# A minibinder for a YgiT-type zinc finger protein

The site on this target, a YgiT-type zinc finger domain-containing protein from Mycoplasmatota, posed a mixed chemical problem. Aspartates and glutamates, which are costly to strip of water, lay among tyrosines, leucines and isoleucines, which generally benefit from burial. A 78-residue helical minibinder had to accommodate both kinds of surface.

Target sequence: MPKYFNTIKLKISDEEKKLRLEDYRYALENGYYFGPPVDIDDFMNKDIFDEFVRFKCLNCGTEHDEEYDILLEIWDESISDYPKIYCENCGKESSVPLDVYHKQTLKVFR

Starting binder: SEEKKEEFLREFKRDYLELASEVERIAANGNESAKELGKRVLGYMRRLYEEPVSAGTPSSRSLRRMKRALELYRKKYQ

In silico complex, binder last:
């Protein structure tokens, strides 16, 4: 786990499960699925979690979650201890991991 | 059907290459930081492409993740 921020596990939505099943069904119907058979009812009923980082914008306070593995590819650890990305609400590159948000807002306002 | 499989794989490869070429364009016009992170994004996109192709599974999820990685990269360097 990164030293300066934490990840969270979020349960994927039923909509995301359905999209993954559409990929599976399409592969089956077209004869190129090579994985194990999927029990569709079991898949829809079980909880599946993906790993995210929760962000909050230092400018507007908007919160959002980003997939951790994507962040690992666009975050330069040699320059910064945490990723900083644009905020879709205000357009500024001021969205930081929630842990970082709290540290920075606490220190600035004391 | 082999014909449908080949059509899907051709379309998936086309979509992947279009996204990767945009990363290459931004990196070519960018500073050293853009070039270094561009290489990482390209490696990630390639892994997202190669894994479903070798396993023979369709990958709308892979394309959505490639698109998100590209968007974050683009917003950082353009």
């Amino acid at each position: 786990m990164p030293k300066y921020f934490n990840t969270i596990k979020l349960k994927i939505s039923d909509e995301e499960k359905k999209l993954r099943l559409e990929d599976y069904r399409y592969a089956l119907e077209n004869g190129y699925y090579f994985g194990p058979p999927v029990d569709i009812d079991d898949f829809m009923n079980k909880d599946i979690f993906d790993e995210f980082v929760r962000f909050k914008c230092l400018n507007c306070g908007t919160e959002h979650d980003e997939e951790y593995d994507i962040l690992l590819e666009i975050w330069d650890e040699s320059i910064s201890d945490y990723p900083k990305i644009y905020c879709e609400n205000c357009g500024k590159e001021s969205s930081v991991p929630l842990d970082v948000y709290h540290k920075q807002t606490l220190k600035v306002f004391r | 059907s082999e014909e449908k499989k080949e059509e899907f794989l051709r379309e998936f490869k086309r979509d992947y290459l279009e996204l990767a070429s945009e990363v290459e364009r931004i990196a070519a016009n960018g500073n050293e930081s853009a070039k270094e992170l561009g290489k990482r994004v390209l490696g990630y996109m390639r892994r997202l492409y190669e894994e479903p192709v070798s396993a023979g599974t369709p990958s709308s999820r892979s394309l959505r993740r490639m698109k998100r990685a590209l968007e974050l990269y683009r917003k950082k360097y353009q």

All structures and binding effects described here were computed, and none was measured. Each mutant was made from the incumbent, the best design up to that point, and compared with it.

## K4R+K75E

K4R+K75E in the binder was expected to lower affinity for the target. In helix 1, Lys4 had rested against target Asn30, which arginine only grazed. In helix 3, Glu75 kept the contact that lysine had made with target Tyr86. Reversing a charge beside an acidic surface may have been unfavorable, but its effect could not be separated from the loosened contact at position 4.

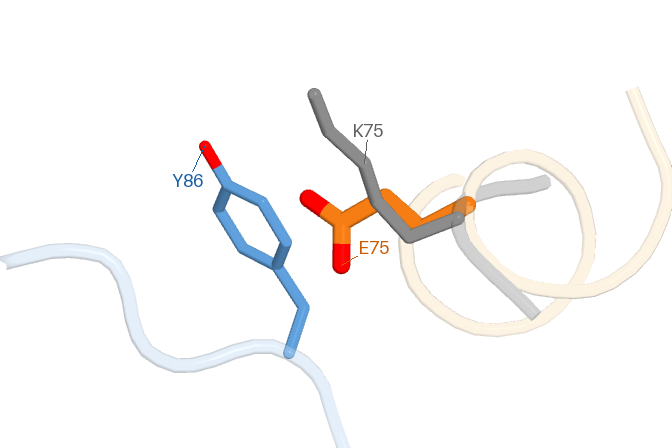
Binder change K75E beside target Tyr86, with the old side chain in gray, the new one in orange and the target in blue. Only one of the repeated predictions is pictured each time, with dashes for its possible hydrogen bonds; only those that persist from model to model count as bonds in the text.

## R40K+K76Q

With R40K+K76Q, the binder likely ranked below the incumbent. Arg40 in helix 2 had hydrogen-bonded to the backbone of target Leu72 and Trp75, lain against Glu73 and formed a salt bridge with Glu77. In this mutant, Lys40 simply leaned on target Asp76. Gln76 in helix 3 touched target Ile85 but gave up lysine's salt bridge to Glu93. Either loss could have contributed.

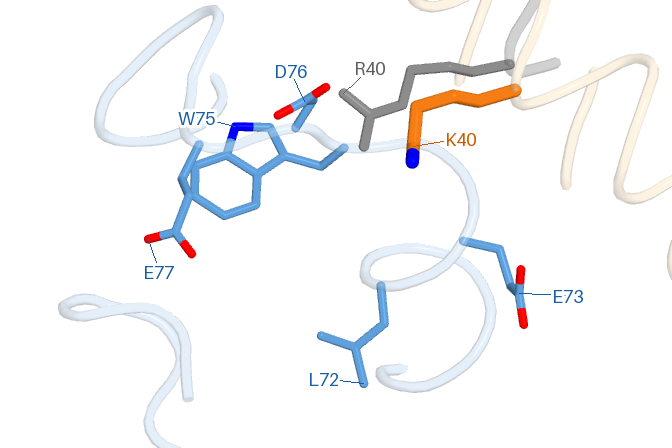
Binder change R40K with target Leu72, Glu73, Trp75, Asp76 and Glu77.

## S1Q+T57G

For S1Q+T57G, predicted binding was essentially unchanged. The backbone hydrogen bond from binder Ser1 to target Asn30 disappeared, as did the contact between Thr57, in a binder loop, and target Tyr33. Elsewhere, binder Val53 met target Tyr32, and binder Arg61 gained a backbone hydrogen bond with target Asp23. The lost contacts thus appeared either minor or replaceable. The incumbent was kept.

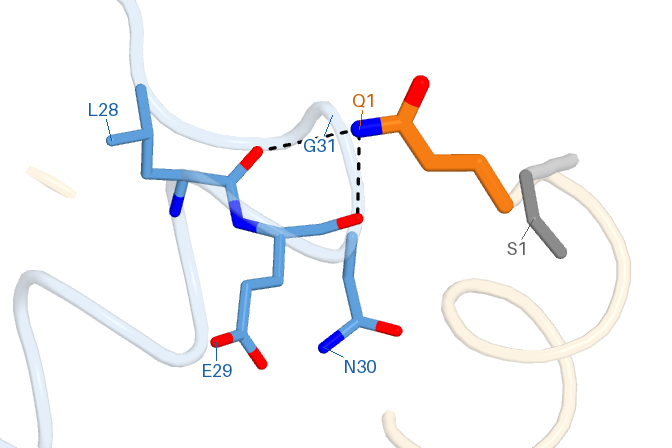
Binder change S1Q with target Leu28, Glu29, Asn30 and Gly31.

## F8P+Y44K

F8P+Y44K was expected to weaken binding. Phe8 in helix 1 had touched target Tyr26 and Tyr32, whereas proline reached only Tyr26. In helix 2, Tyr44 had covered target Ile70 and Glu73. Lys44 left Ile70 and bonded to the backbone of target Leu72, while binder Arg40 lost its hydrogen bonds to the target backbone. Proline's tendency to disrupt helices and the loss of tyrosine's broad face were both plausible costs.

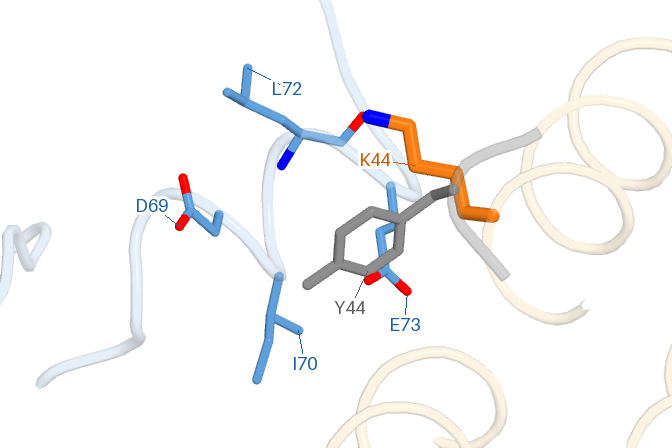
Binder change Y44K with target Asp69, Ile70, Leu72 and Glu73.

## R47K+L72R

With R47K+L72R, the binder likely ranked far below the incumbent. No reliable bound arrangement emerged, leaving only the old contacts to interpret. Arg47 in helix 2 had paired with target Glu73, and binder Leu72 in helix 3 had nestled among target Ile74, Ile85 and Tyr86. Putting a charge into that nonpolar patch seemed the harsher change, although neither was tested alone.

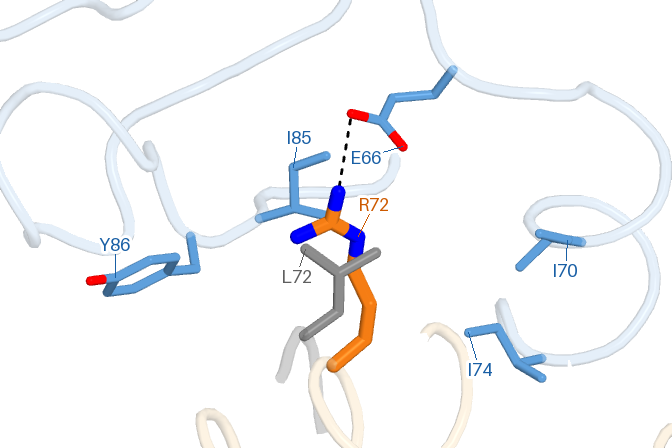
Binder change L72R with target Glu66, Ile70, Ile74, Ile85 and Tyr86.

## V41H+R65Y

The predicted effect of V41H+R65Y was a large decrease in binding. Val41 in helix 2 had only brushed target Glu73 and Ile74, while Arg65 in helix 3 had formed salt bridges with target Glu67 and Asp69. Tyrosine could not supply that charge, and histidine may have crowded the interface. The mutant's placement was too uncertain to check either idea.

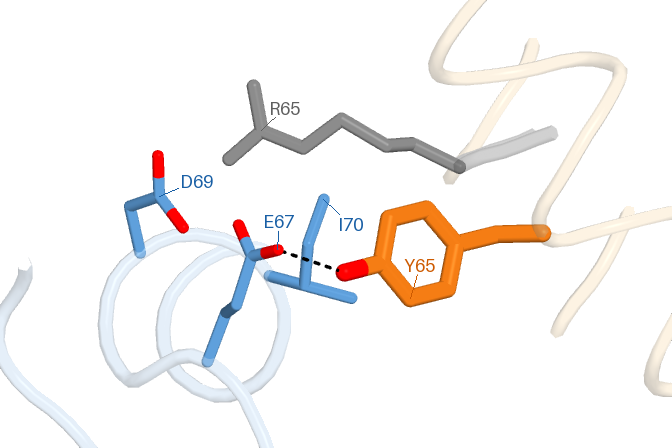
Binder change R65Y with target Glu67, Asp69 and Ile70.

## T57F+K75I

T57F+K75I was expected to lower affinity sharply. The binder's loop residue Thr57 had lain against target Tyr33, and its Lys75 against target Tyr86. Hydrophobic replacements might seem suited to aromatic neighbors, yet the complex could not be modelled with confidence. The old contacts did not explain so large a drop.

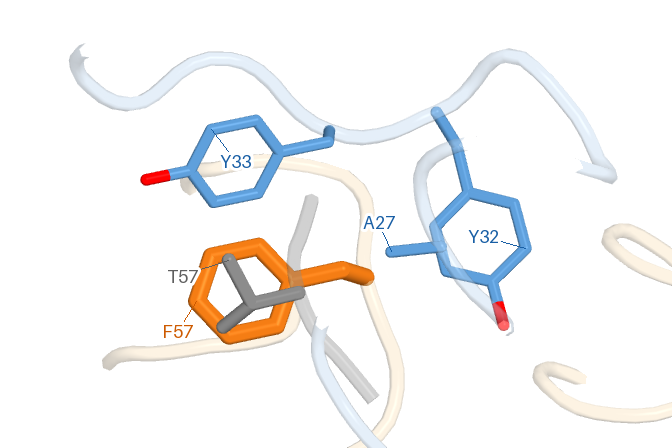
Binder change T57F, with the mutant laid onto the earlier design's pose, beside target Ala27, Tyr32 and Tyr33.

## L37H+V41E

With L37H+V41E, the binder likely fell far behind the incumbent. Both helix 2 positions had faced target Ile74, Leu37 closely and Val41 loosely. The mutant had no dependable position on the target. Polar groups probably made poor partners for that isoleucine, and Glu41 may also have been repelled by target Glu73.

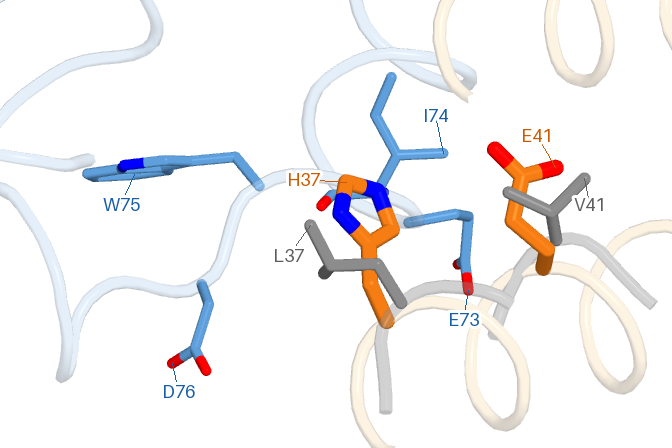
Binder changes L37H+V41E with target Glu73, Ile74, Trp75 and Asp76.

## T57S+S59T

No appreciable difference in binding was predicted for T57S+S59T. These changes effectively moved a methyl group along the binder's loop. Ser57 largely lost contact with target Tyr33, while position 59, previously just within reach of target Asp23, settled against Tyr32. Binder Pro58 picked up Tyr33, suggesting that the loop could redistribute its contacts at little cost. Neither change was carried forward.

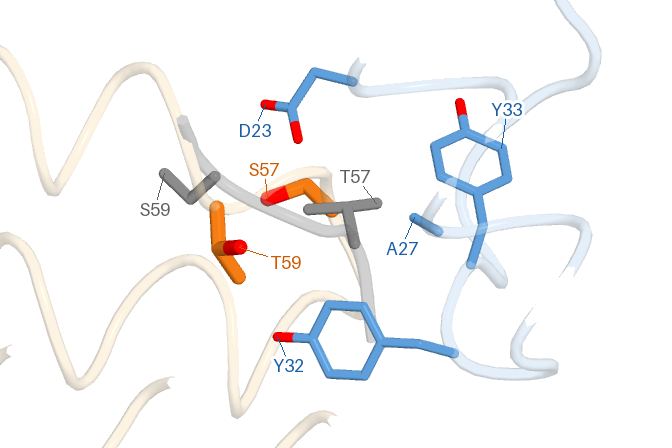
Binder changes T57S+S59T with target Asp23, Ala27, Tyr32 and Tyr33.

## R40A+Y44H

R40A+Y44H was expected to reduce affinity. Binder Ala40 touched target Ile74 but could not reproduce arginine's hydrogen bonds to the target backbone or its salt bridge with Glu77. Binder His44 met target Glu73 and Ile74, having left Ile70. The binder also shifted, and its Arg68 lost target Glu66 and Ile70, so the larger side chains on helix 2 may have helped position helix 3 as well.

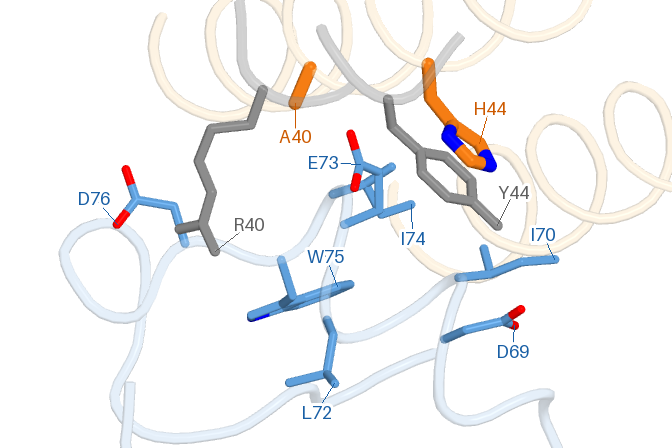
Binder changes R40A+Y44H with target Asp69, Ile70 and Leu72 through Asp76.

## Y44H+P58Y

With Y44H+P58Y, the binder likely ranked beneath the incumbent. Binder His44 lay against target Asp69 and Glu73, again without tyrosine's contact to Ile70. In the binder's loop, Pro58 had sat against target Tyr26, whereas Tyr58 only skimmed target Asp23. Proline rings often fit well on aromatic faces, so both changes may have sacrificed useful nonpolar contact.

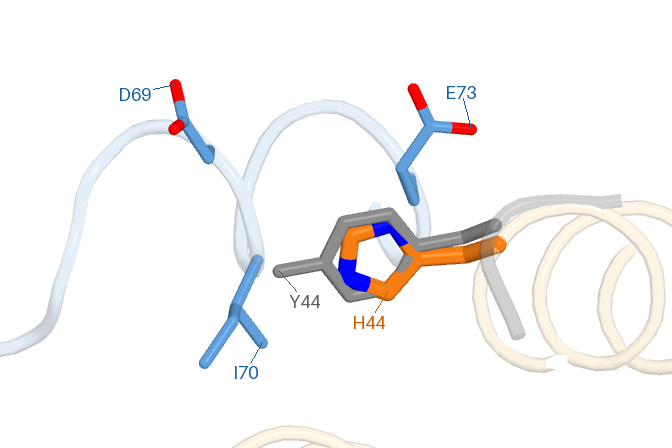
Binder change Y44H with target Asp69, Ile70 and Glu73.

## K5R+R40K

For K5R+R40K, computed binding stayed about the same. Position 5 in helix 1 moved from target Tyr32 to Asn30. This time binder Lys40 preserved the hydrogen bonds to the backbone of target Leu72 and Trp75 and the contact with Glu73, losing only the Glu77 salt bridge. Set beside R40K+K76Q, this suggested that the backbone bonds mattered more than that bridge, or that K76Q had caused the earlier decline. The incumbent remained.

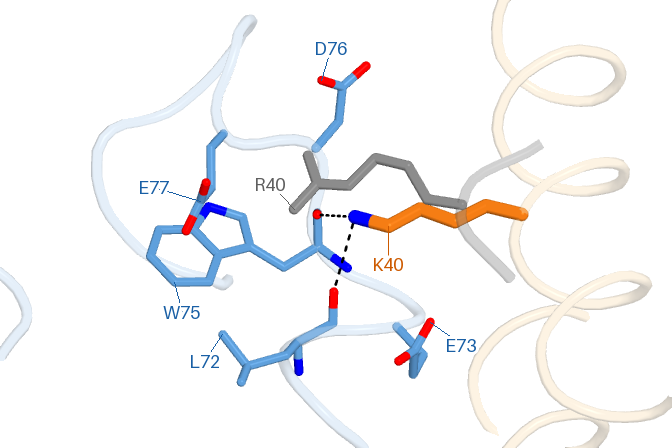
Binder change R40K beside target Leu72, Glu73, Trp75, Asp76 and Glu77.

## R65P+E71M

R65P+E71M was expected to lower affinity. Binder Pro65 lacked arginine's salt bridges to target Glu67 and Asp69 and scarcely reached Ile70. Binder Met71 did not maintain glutamate's contact with target Tyr86. The binder moved on the target, and its Arg40 let go of the target backbone. Lost charge pairing and a proline within helix 3 were both reasonable explanations.

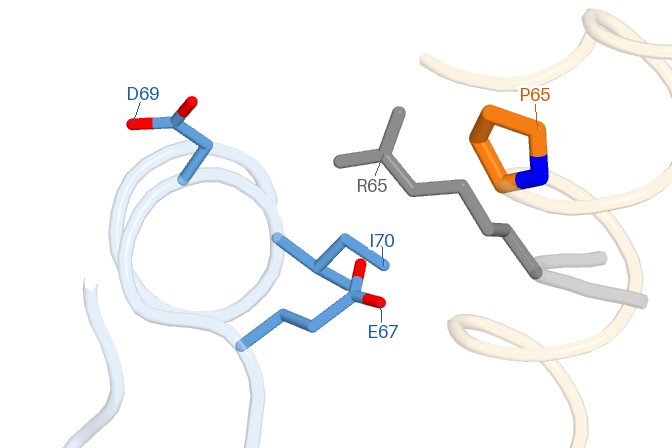
Binder change R65P with target Glu67, Asp69 and Ile70.

## F8A+E36K

With F8A+E36K, the binder likely ranked far above the incumbent. Glu36 in helix 2 had held a negative charge close to target Asp76. Lysine removed that conflict and lay against target Ile79. In helix 1, Ala8 gave up phenylalanine's contacts with target Tyr26 and Tyr32, while binder Ala55 moved onto Tyr32. Relief of repulsion was an attractive explanation, but the smaller residue at position 8 might also have let the binder settle differently. Both changes were carried forward in the new incumbent.

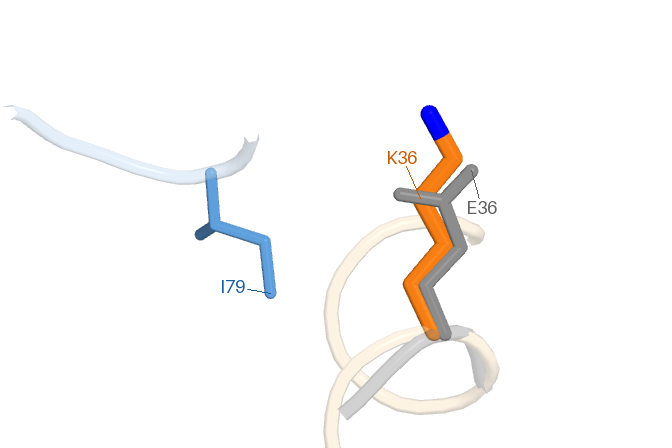
Binder change E36K beside target Ile79, with the old binder laid onto the new pose.

## Y44R+R61H

The prediction for Y44R+R61H was a steep loss of binding. In the incumbent, Tyr44 had covered target Ile70, Glu73 and Ile74. Arginine gained a salt bridge with target Asp69 but left both isoleucines. In helix 3, His61 replaced arginine's salt bridge to target Glu16 with a hydrogen bond and lost contact with Leu19, though it also removed a like-charge encounter with target Arg20. The losses apparently outweighed these electrostatic gains.

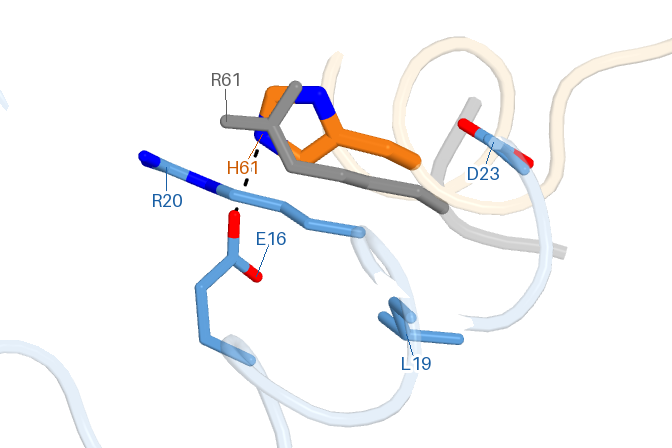
Binder change R61H with target Glu16, Leu19, Arg20 and Asp23.

## L37V+S60K

L37V+S60K was expected to raise affinity. Ser60 in helix 3 had hydrogen-bonded to target Glu22. Lysine made a salt bridge there, laid its long chain against target Leu19 and formed a backbone hydrogen bond with Asp23, plausibly suiting a patch both acidic and nonpolar. In helix 2, Leu37 had touched target Trp75 and Ile79, whereas valine met Ile74 and Asp76. Binder Ser33 and Tyr44 also gained hydrogen bonds to target Asp76 and Asp69, respectively. The two changes could not be credited separately, and both passed into the new incumbent.

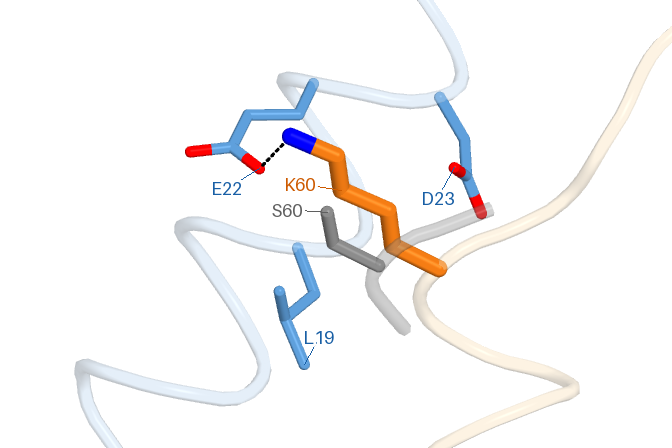
Binder change S60K with target Leu19, Glu22 and Asp23.

## S33H+R68K

With S33H+R68K, the binder likely ranked below the incumbent. His33 in helix 2 traded serine's hydrogen bond to target Asp76 for contact with Ile79. Lys68 in helix 3 retained target Glu66 and Ile70 but lost arginine's salt bridge to Glu88 and hydrogen bond to Tyr86. Lysine's compact charged tip probably could not span the partners reached by arginine's broad guanidinium group. Binder Lys60 also lost its salt bridge to target Glu22.

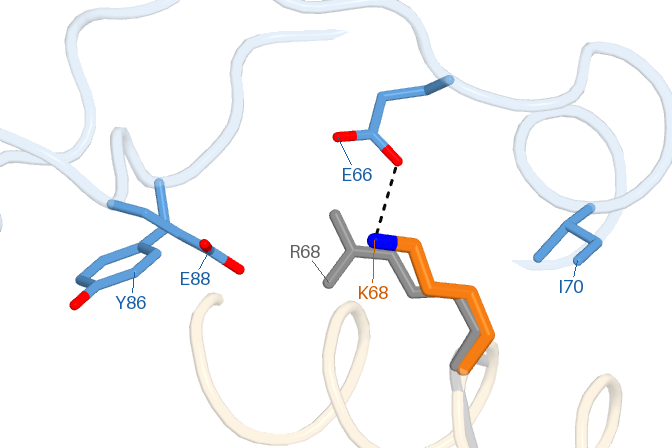
Binder change R68K with target Glu66, Ile70, Tyr86 and Glu88.

## The final design: F8A+E36K+L37V+S60K

The best design overall carried F8A+E36K+L37V+S60K. It was predicted to bind far better than the start, and its interface was modelled with confidence. In that model, binder Lys36 formed a salt bridge with target Asp76 and a hydrogen bond with Ser78, and binder Ala8 touched target Tyr26.

Final binder: SEEKKEEALREFKRDYLELASEVERIAANGNESAKKVGKRVLGYMRRLYEEPVSAGTPSKRSLRRMKRALELYRKKYQ

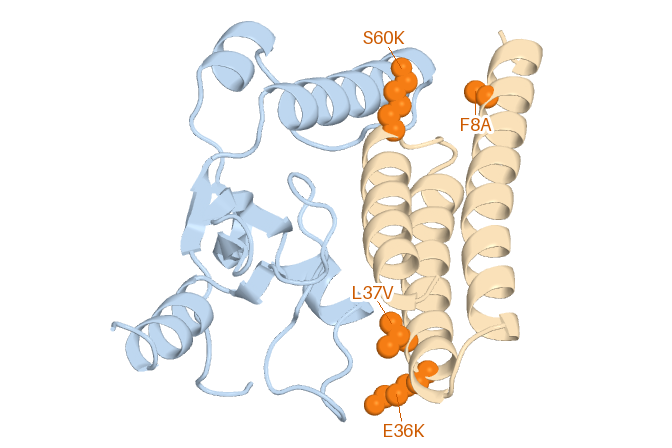
The whole final complex, with the target in pale blue, the binder in pale orange and side chains that differ from the start as orange spheres.

## What the target wanted from a binder

The predictions favored positive side chains placed against particular target carboxylates. On the binder, these included lysines at 36 and 60, facing target Asp76 and Glu22, and arginines at 61, 65 and 68, facing target Glu16, the Glu67 and Asp69 pair, and the Glu66 and Glu88 pair. Binder position 40 appeared to need a long hydrogen-bond donor for the backbone of target Leu72 and Trp75, a role filled by arginine and, in one mutant, by lysine.

Between those charges, the favored binder kept nonpolar contact, with Val37 and Leu72 against target Ile74, Tyr44 over target Ile70 and Pro58 on target Tyr26. Binder position 8 did not need an aromatic ring, and position 57 tolerated small residues.

Because the changes came in pairs, lessons about single positions remained inferences. Within that limit, the predictions argued against acidic residues near the target's carboxylates, polar or charged groups facing its isoleucines, prolines within the binder's helices, and adding positive charge at the expense of a well-placed nonpolar contact.